How can a small protein grip a surface where nonpolar side chains lie among polar and charged ones? This site, on a LUD domain-containing protein from Bacillota, poses that problem across a stretch of helices and loops. Every structure and binding outcome here is computed, not measured.

Target sequence: MSASMQTLFQKQAPLLIKNFQSHGFAAFYCPTAAAAVQQTLQLIPPDHRLSWGGSATLTELGLPDLLRRTYVTLDREQAATPAARQECMRQALLCDTYLMSTNAATVDGELYNIDGNGNRLAALLYGPKQVIILAGMNKVVPDLAAAEKRARTVAAPLNMQRFQNRTPCRQTGFCSNCNTADSICNQFVYTRRSQPAGRIKIIFVGESLGF

Starting 94-residue minibinder: SKALKLKFTKEQKKEAFAHMQKVSKFFAKEFKGTDDPKEKDEILKRLANIFIYLQITEDQIEELAKEAAKKQGLDADEFAEQVLKTYREERAKF

Co-folded model of the target and the binder:
């Protein structure tokens, strides 16, 4: 990552943190992946049962493996069957701490997310006692219109390359706003505040991470 | 593992130590609260892995384990020895 990019992220962080805090989020800036992992572990009470949503950010930080070794987890990746996997995702809505990323975060302190199955957005909205979001500074956008655009034209097409669905972005790499049985852009959620205050905790990372 | 290659600042190490005072106390309480050898082993393994990922040194682990044991009424030397043994076994897997 360039020195200019590192300097930019560091300069953006104070206003970003202030704005998210003003909307009831707990918000943190970590200049490195190491700091972000440390911050994550410091936010999790040792008696919490954990789960997480699918995220390239979490994988790039090594968090699923770390969490399996340190906490009691509801881990859908250990499920023996598709039915057991689906049940694990339902049970995850009652976990104590849920980890995920976000598709976009606005400078004004808002989150924007697209989901296909809906399980990670369900956990974000209600159920887990706390949600910890890890987001590279590449996810920061100026406003809601830019957030939707990023989610639809960057995050979702990148995510689609993990699947064999027959969608325009799978074929061409560009979003066409498809809405078919094969589409994975099925829920669009704009989160303006954390209520109760502090339930949603966002860790911004001074690196480019995930989709 | 990528976690072991991470570099922490002096301030981050101080914060990790303070956090681990609370965590070690919790795990010592859980350790005392069960007679099941399998549960005791799992408690020690989870504590050890948190020490590994937060890069807590063996000298610090000994200090933290003894402090936590004293607060929970466990034998400080015995508990610290068990924690360090488990830490070394878990560390060797990395």
């Amino acid at each position: 990552m360039s020195a200019s990019m590192q300097t930019l992220f560091q300069k953006q962080a104070p206003l970003l943190i202030k704005n998210f805090q003003s909307h009831g989020f707990a918000a943190f800036y970590c200049p490195t992946a190491a700091a972000a992992v440390q911050q994550t572990l410091q936010l999790i009470p040792p008696d919490h049962r954990l789960s997480w949503g699918g995220s390239a950010t979490l994988t790039e930080l090594g968090l699923p493996d770390l969490l399996r070794r340190t906490y009691v987890t509801l881990d859908r990746e250990q499920a023996a069957t598709p039915a057991a996997r689906q049940e694990c995702m339902r049970q995850a809505l009652l976990c104590d701490t849920y980890l995920m990323s976000t598709n976009a975060a606005t400078v004004d302190g808002e989150l924007y997310n697209i989901d296909g199955n809906g399980n990670r957005l369900a956990a974000l909205l209600y159920g887990p006692k706390q949600v910890i979001i890890l987001a590279g500074m590449n996810k920061v956008v100026p406003d809601l219109a830019a957030a939707e655009k990023r989610a639809r034209t960057v995050a979702a097409p990148l995510n689609m390359q993990r699947f064999q669905n027959r969608t325009p972005c799978r074929q061409t790499g560009f979003c066409s706003n498809c809405n078919t049985a094969d589409s994975i852009c099925n829920q669009f959620v704009y989160t303006r505040r954390s209520q109760p205050a502090g339930r949603i905790k966002i860790i911004f990372v001074g690196e480019s991470l995930g989709f | 593992s990528k976690a072991l290659k991470l570099k922490f600042t002096k301030e981050q190490k101080k914060e990790a130590f303070a956090h681990m005072q609370k965590v070690s106390k919790f795990f010592a309480k859980e350790f005392k609260g069960t007679d099941d050898p399998k549960e005791k082993d799992e408690i020690l393994k989870r504590l050890a892995n948190i020490f590994i990922y937060l890069q807590i040194t063996e000298d610090q682990i000994e200090e933290l384990a003894k402090e936590a044991a004293k607060k929970q009424g466990l034998d400080a030397d015995e508990f610290a020895e068990q924690v360090l043994k488990t830490y070394r076994e878990e560390r060797a897997k990395f």

Each candidate makes swaps in the incumbent, the best binder so far, and is compared with it. Swaps always refer to binder residues.

## Candidate 1

Problem: What follows from changing glutamate 15 to methionine, arginine 46 to phenylalanine and asparagine 49 to isoleucine?

Solution: The candidate underperforms badly in silico. In the binder's second helix, Arg46 originally rests against target Thr70 and Val72, and Asn49 against target Arg69; Glu15, in the first helix, grazes target Gln42. This polar edge may suit greasy replacements poorly, but no reliable complex emerges to show why.

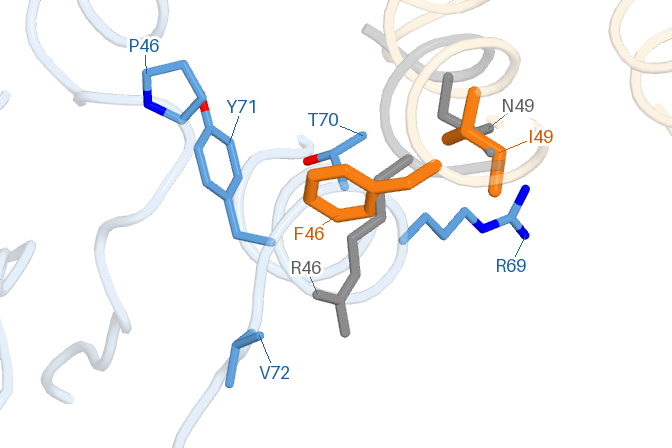
Arginine 46 to phenylalanine and asparagine 49 to isoleucine near target Arg69, Thr70 and Val72, with old side chains gray, new ones orange and target residues blue. Throughout, dashed lines are the polar contacts of just the one model drawn; some don't hold up in repeat predictions, and the text doesn't count them.

## Candidate 2

Problem: How does the binder fare with glutamine 12 to phenylalanine, phenylalanine 27 to arginine and glutamate 58 to lysine?

Solution: The modelled interface improves, and all three swaps carry forward. Arg27, in the first helix, keeps the packing on target Pro46 and adds hydrogen bonds to the backbone of target Pro46 and Thr70, which phenylalanine's ring cannot make. Phe12 still touches target Gln38 but gives up a backbone hydrogen bond and contact with target Ala35. Position 58, in the third helix, stays off the interface.

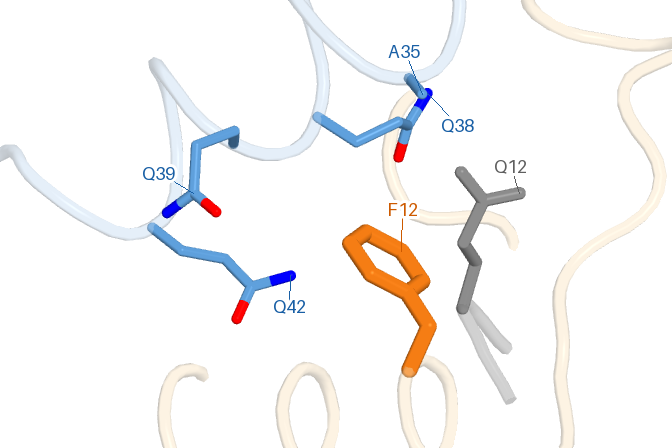
Glutamine 12 to phenylalanine beside target Ala35 and Gln38.

## Candidate 3

Problem: What comes of alanine 16 to methionine, phenylalanine 26 to tyrosine, leucine 54 to valine and glutamine 82 to glutamate?

Solution: This candidate outperforms in silico and becomes the incumbent. Met16 reaches from the first helix to target Gln38 and Leu41, which the shortened residue 54 largely vacates, so the swaps may be complementary. Tyr26 covers target Pro46 and Asp47 as phenylalanine does, and Glu82 makes no lasting contact.

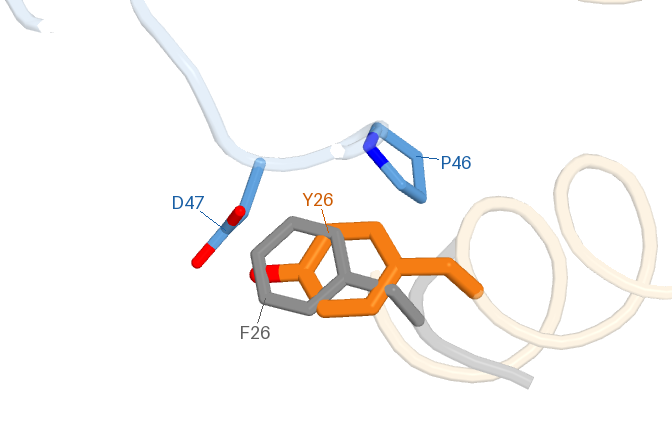
Phenylalanine 26 to tyrosine beside target Pro46 and Asp47.

## Candidate 4

Problem: Where do methionine 16 to asparagine, tyrosine 26 to phenylalanine and arginine 27 to tyrosine lead?

Solution: The modelled interface deteriorates sharply, with no dependable placement of the binder. Met16's packing and Arg27's hydrogen bonds are both at stake. Phe26 is compatible with earlier complexes, so suspicion falls more on the other swaps.

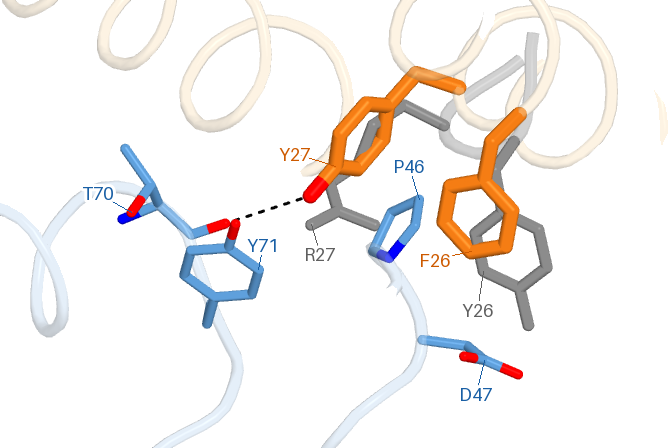
Arginine 27 to tyrosine and tyrosine 26 to phenylalanine near target Pro46, Asp47 and Thr70.

## Candidate 5

Problem: What is the effect of aspartate 41 to alanine, isoleucine 50 to methionine and glutamine 60 to glutamate?

Solution: The modelled interface improves, giving a new incumbent. In the second helix, Ile50 touches only target Thr70, whereas the longer, flexible Met50 also reaches target Leu41 and Tyr71. That extra packing is a plausible cause, although the swaps at binder positions 41 and 60, both off the interface, may contribute.

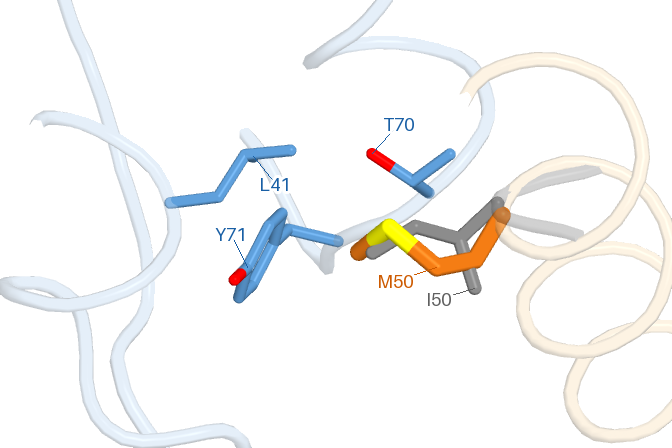
Isoleucine 50 to methionine among target Leu41, Thr70 and Tyr71.

## Candidate 6

Problem: How do lysine 7 to leucine, tyrosine 26 to lysine and methionine 50 to leucine compare?

Solution: In silico, they underperform. Lys26 and Leu50 keep their predecessors' partners, and position 7 loses only a faint touch on target Ala34, so local contacts explain little. The binder shifts, however, and its N-terminal loop loses Ser1's hydrogen bond to target Asp65 and Ala3's packing on target Gly62 and Leu66.

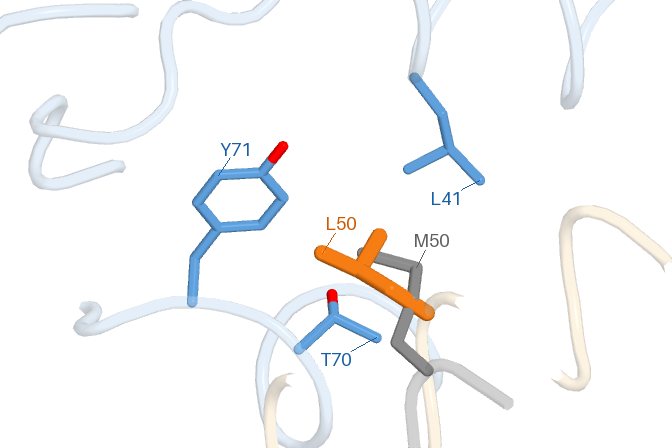
Methionine 50 to leucine among target Leu41, Thr70 and Tyr71.

## Candidate 7

Problem: What happens with tyrosine 26 to histidine, arginine 27 to leucine, lysine 45 to arginine and arginine 46 to lysine?

Solution: The result is a steep deterioration of the modelled interface. Leu27 loses the backbone hydrogen bonds and leaves the target. Lys46 retains target Thr70 but not Tyr71 or Val72, suggesting that arginine's reach and flat tip matter beyond its charge. His26 keeps its partners, while position 45 loses a glancing contact with target Arg69.

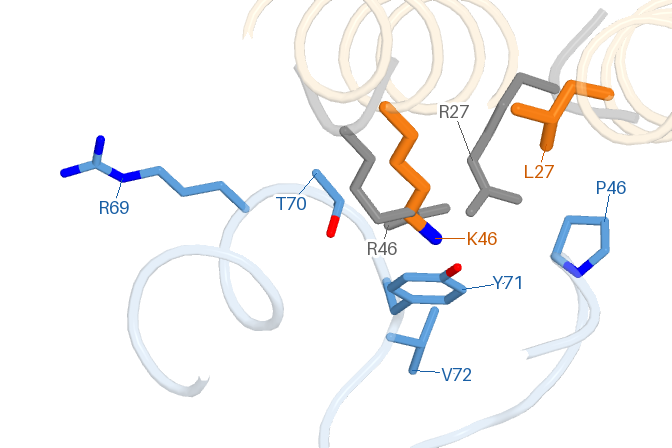
Arginine 46 to lysine and arginine 27 to leucine near target Pro46, Thr70, Tyr71 and Val72.

## Candidate 8

Problem: What do lysine 2 to glutamine, methionine 16 to leucine, tyrosine 26 to leucine and lysine 45 to glutamate produce?

Solution: The candidate underperforms in silico. Gln2 drops lysine's contact with target Glu60, and neighboring Ser1 and Ala3 also let go. Branched Leu16 only skims target Gln38, perhaps lacking methionine's reach. Leu26 and Glu45 keep the old partners.

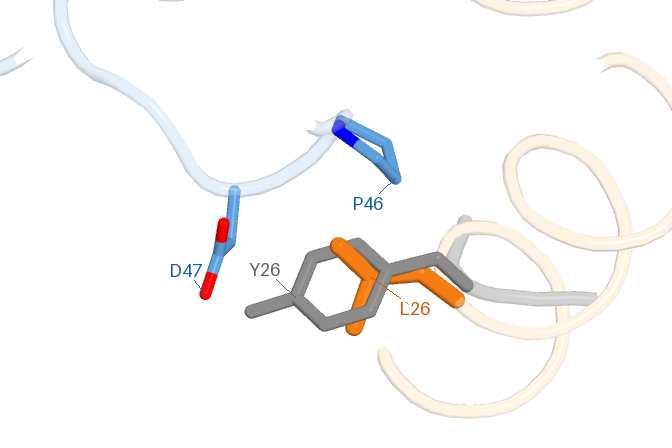
Tyrosine 26 to leucine beside target Pro46 and Asp47.

## Candidate 9

Problem: How does the model respond to lysine 7 to glutamine, phenylalanine 8 to isoleucine, glutamate 15 to leucine and lysine 45 to proline?

Solution: The modelled interface deteriorates. Leu15 cannot make the hydrogen bond that the incumbent's Glu15 forms with target Gln38, and loop positions 7 and 8 withdraw from target Ala34. Pro45 still brushes target Arg69, but proline may strain its helix.

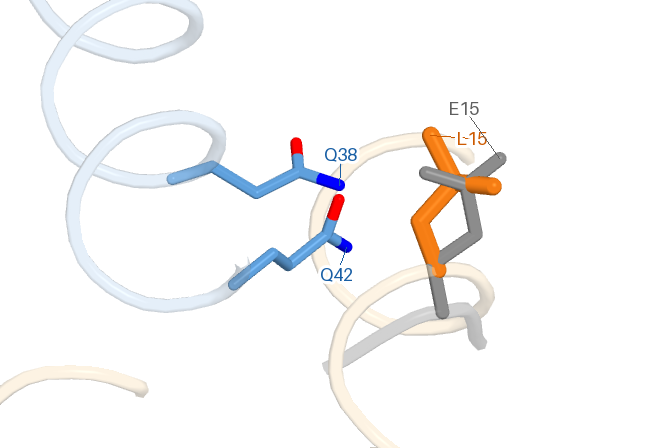
Glutamate 15 to leucine near target Gln38 and Gln42.

## Candidate 10

Problem: What results from alanine 3 to serine, leucine 6 to glutamine and tyrosine 26 to glycine?

Solution: This set underperforms in silico. Ser3 leaves target Gly62 and Leu66. Where Leu6 covers target Ala33, Ala34 and Val37, Gln6 keeps only Ala34, as might be expected of an amide facing a nonpolar patch. Without a side chain, Gly26 scarcely meets target Pro46.

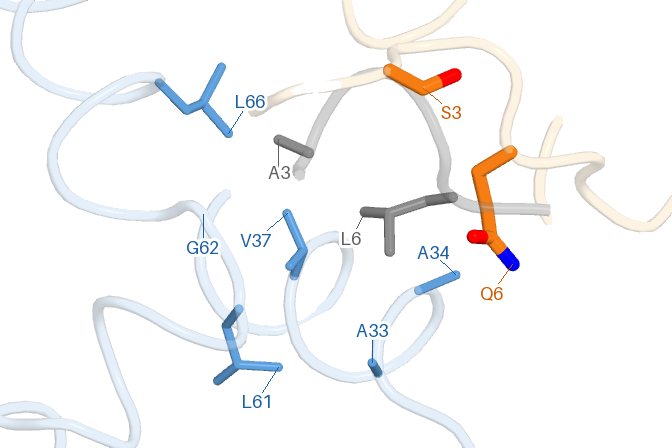
Leucine 6 to glutamine and alanine 3 to serine near target Ala34, Val37, Gly62 and Leu66.

## Candidate 11

Problem: Which way do lysine 2 to arginine, leucine 6 to phenylalanine, methionine 50 to glutamine and phenylalanine 94 to leucine move the prediction?

Solution: The modelled interface deteriorates. Arg2 trades target Glu60 for a salt bridge with target Glu207, Phe6 preserves leucine's contacts, and terminal Leu94 grazes target Arg69. But polar Gln50 abandons target Leu41 and Tyr71, and binder His19 loses its hold on target Leu41, which may outweigh the gains.

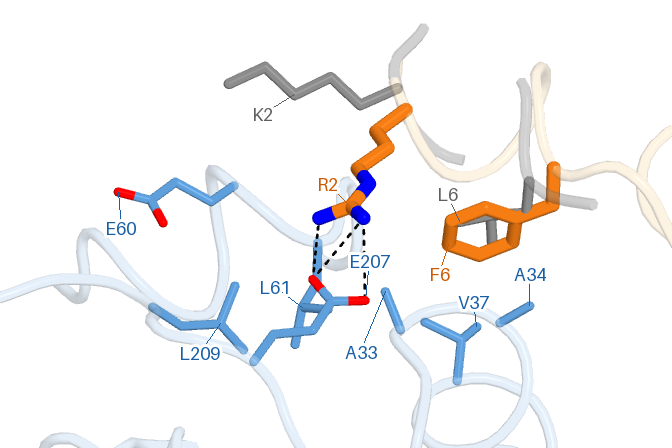
Leucine 6 to phenylalanine and lysine 2 to arginine near target Ala34, Val37, Glu60 and Glu207.

## Candidate 12

Problem: What about lysine 2 to leucine, phenylalanine 12 to glutamate and arginine 27 to phenylalanine?

Solution: The candidate roughly ties in silico, and the incumbent stays. Leu2 still meets target Glu60, and Glu12 adds target Ala35 to the Gln38 contact. Phe27 forfeits the backbone hydrogen bonds, so either these are dispensable here or the other swaps compensate.

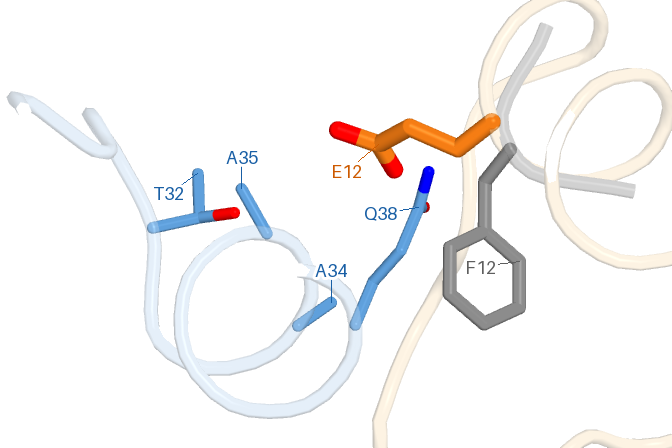
Phenylalanine 12 to glutamate beside target Ala35 and Gln38.

## Candidate 13

Problem: How do glutamate 15 to lysine, methionine 50 to asparagine and phenylalanine 94 to leucine fare?

Solution: They underperform by a wide margin in silico. Short, polar Asn50 retains only target Thr70, and Lys15 loses the hydrogen bond to target Gln38; position 94 stays clear of the target. The binder shifts and releases its Ser1 and Ala3 contacts, possibly because the central packing is thinner.

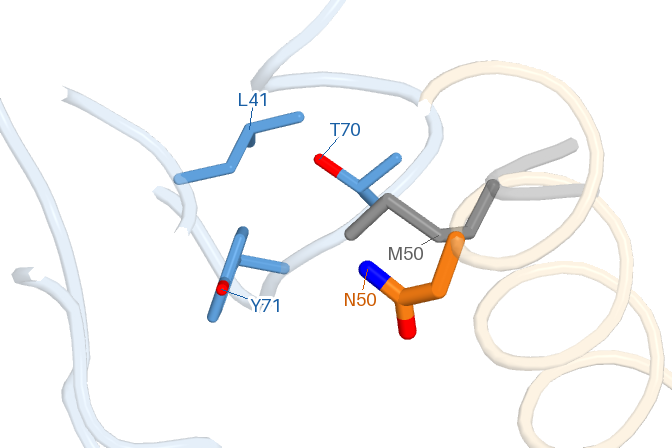
Methionine 50 to asparagine near target Leu41, Thr70 and Tyr71.

## Candidate 14

Problem: What follows alanine 3 to arginine, phenylalanine 8 to methionine, arginine 27 to methionine and tyrosine 53 to aspartate?

Solution: The modelled interface deteriorates severely, leaving no trustworthy pose. The incumbent's Tyr53, in the second helix, lies against target Leu66 and Arg69 and hydrogen-bonds to the latter. Aspartate lacks that broad ring, and arginine may crowd Ala3's spot, but no swap can be singled out.

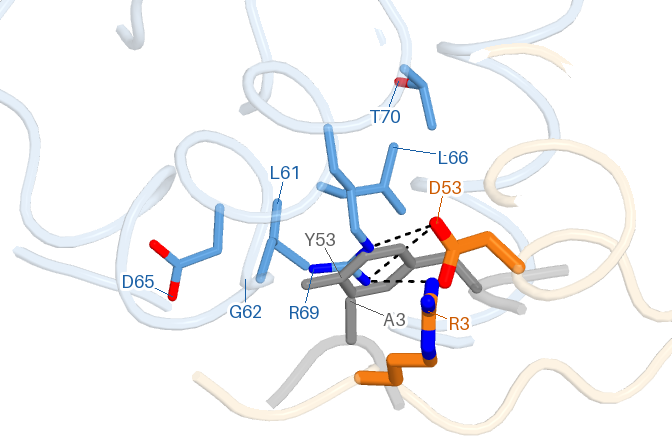
Tyrosine 53 to aspartate and alanine 3 to arginine near target Gly62, Leu66 and Arg69.

## Candidate 15

Problem: What is the outcome of arginine 27 to phenylalanine, alanine 41 to aspartate and lysine 58 to glutamate?

Solution: In silico, the candidate underperforms greatly. Phe27 only brushes target Pro46 and Thr70, without arginine's hydrogen bonds. Yet candidate 12 tolerates that swap, so the added negative charges at binder positions 41 and 58 may matter. Neither touches the target, and contacts alone cannot explain the gap.

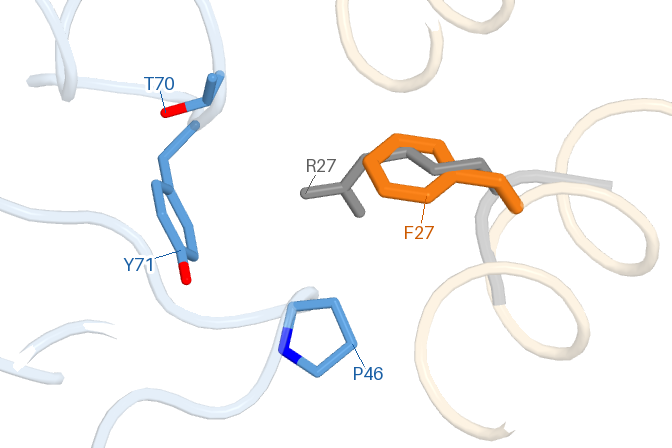
Arginine 27 to phenylalanine near target Pro46 and Thr70.

## Candidate 16

Problem: What do lysine 7 to arginine, histidine 19 to phenylalanine and methionine 50 to glutamine do?

Solution: The modelled interface deteriorates markedly. Phe19, in the first helix, still lies on target Leu41 and Gln42 but lacks the ring nitrogen for histidine's hydrogen bond to the Leu41 backbone. Gln50 again keeps only target Thr70, while Arg7 changes little. A new salt bridge from binder Glu90 to target Arg69 apparently cannot compensate.

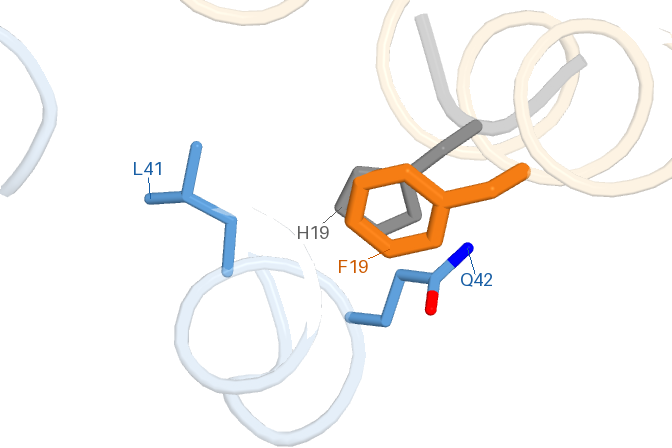
Histidine 19 to phenylalanine beside target Leu41 and Gln42.

## What the target wants

The best design is candidate 5, which also carries the swaps of candidates 2 and 3. It far outperforms the start in silico, with a confidently predicted interface.

Final sequence: SKALKLKFTKEFKKEMFAHMQKVSKYRAKEFKGTDDPKEKAEILKRLANMFIYVQITKDEIEELAKEAAKKQGLDADEFAEEVLKTYREERAKF

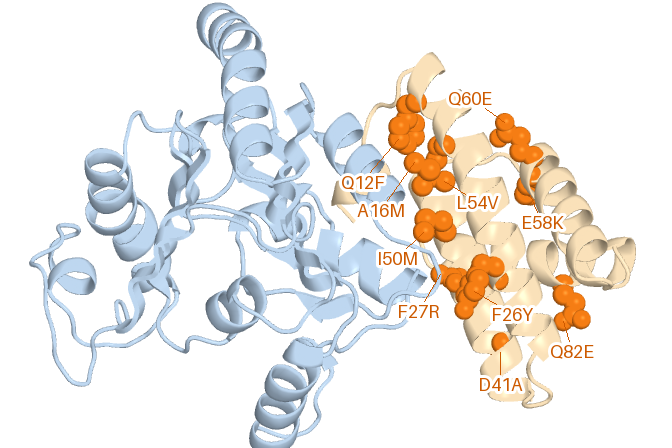
The final complex, with the target pale blue, the binder pale orange and side chains changed from the start as orange spheres.

Because swaps come in groups, individual preferences are inferences. The predictions favor flexible, nonpolar methionines at binder position 50, against target Leu41, Thr70 and Tyr71, and at 16, against target Gln38. In the N-terminal loop, they favor small Ala3 and hydrophobic Leu6 and Phe8.

Around this packing, they favor hydrogen bonds from binder Glu15 to target Gln38, His19 to the target Leu41 backbone, and Tyr53 to target Arg69. Binder Tyr26 and Arg46 cover target loops. Arg27 suits the exposed backbone there, though one candidate manages without it, and position 12 appears permissive.

The predictions argue against polar residues at binder positions 6 and 50, against removing those hydrogen-bonding groups or shortening Arg46, and against changes that loosen the N-terminal loop.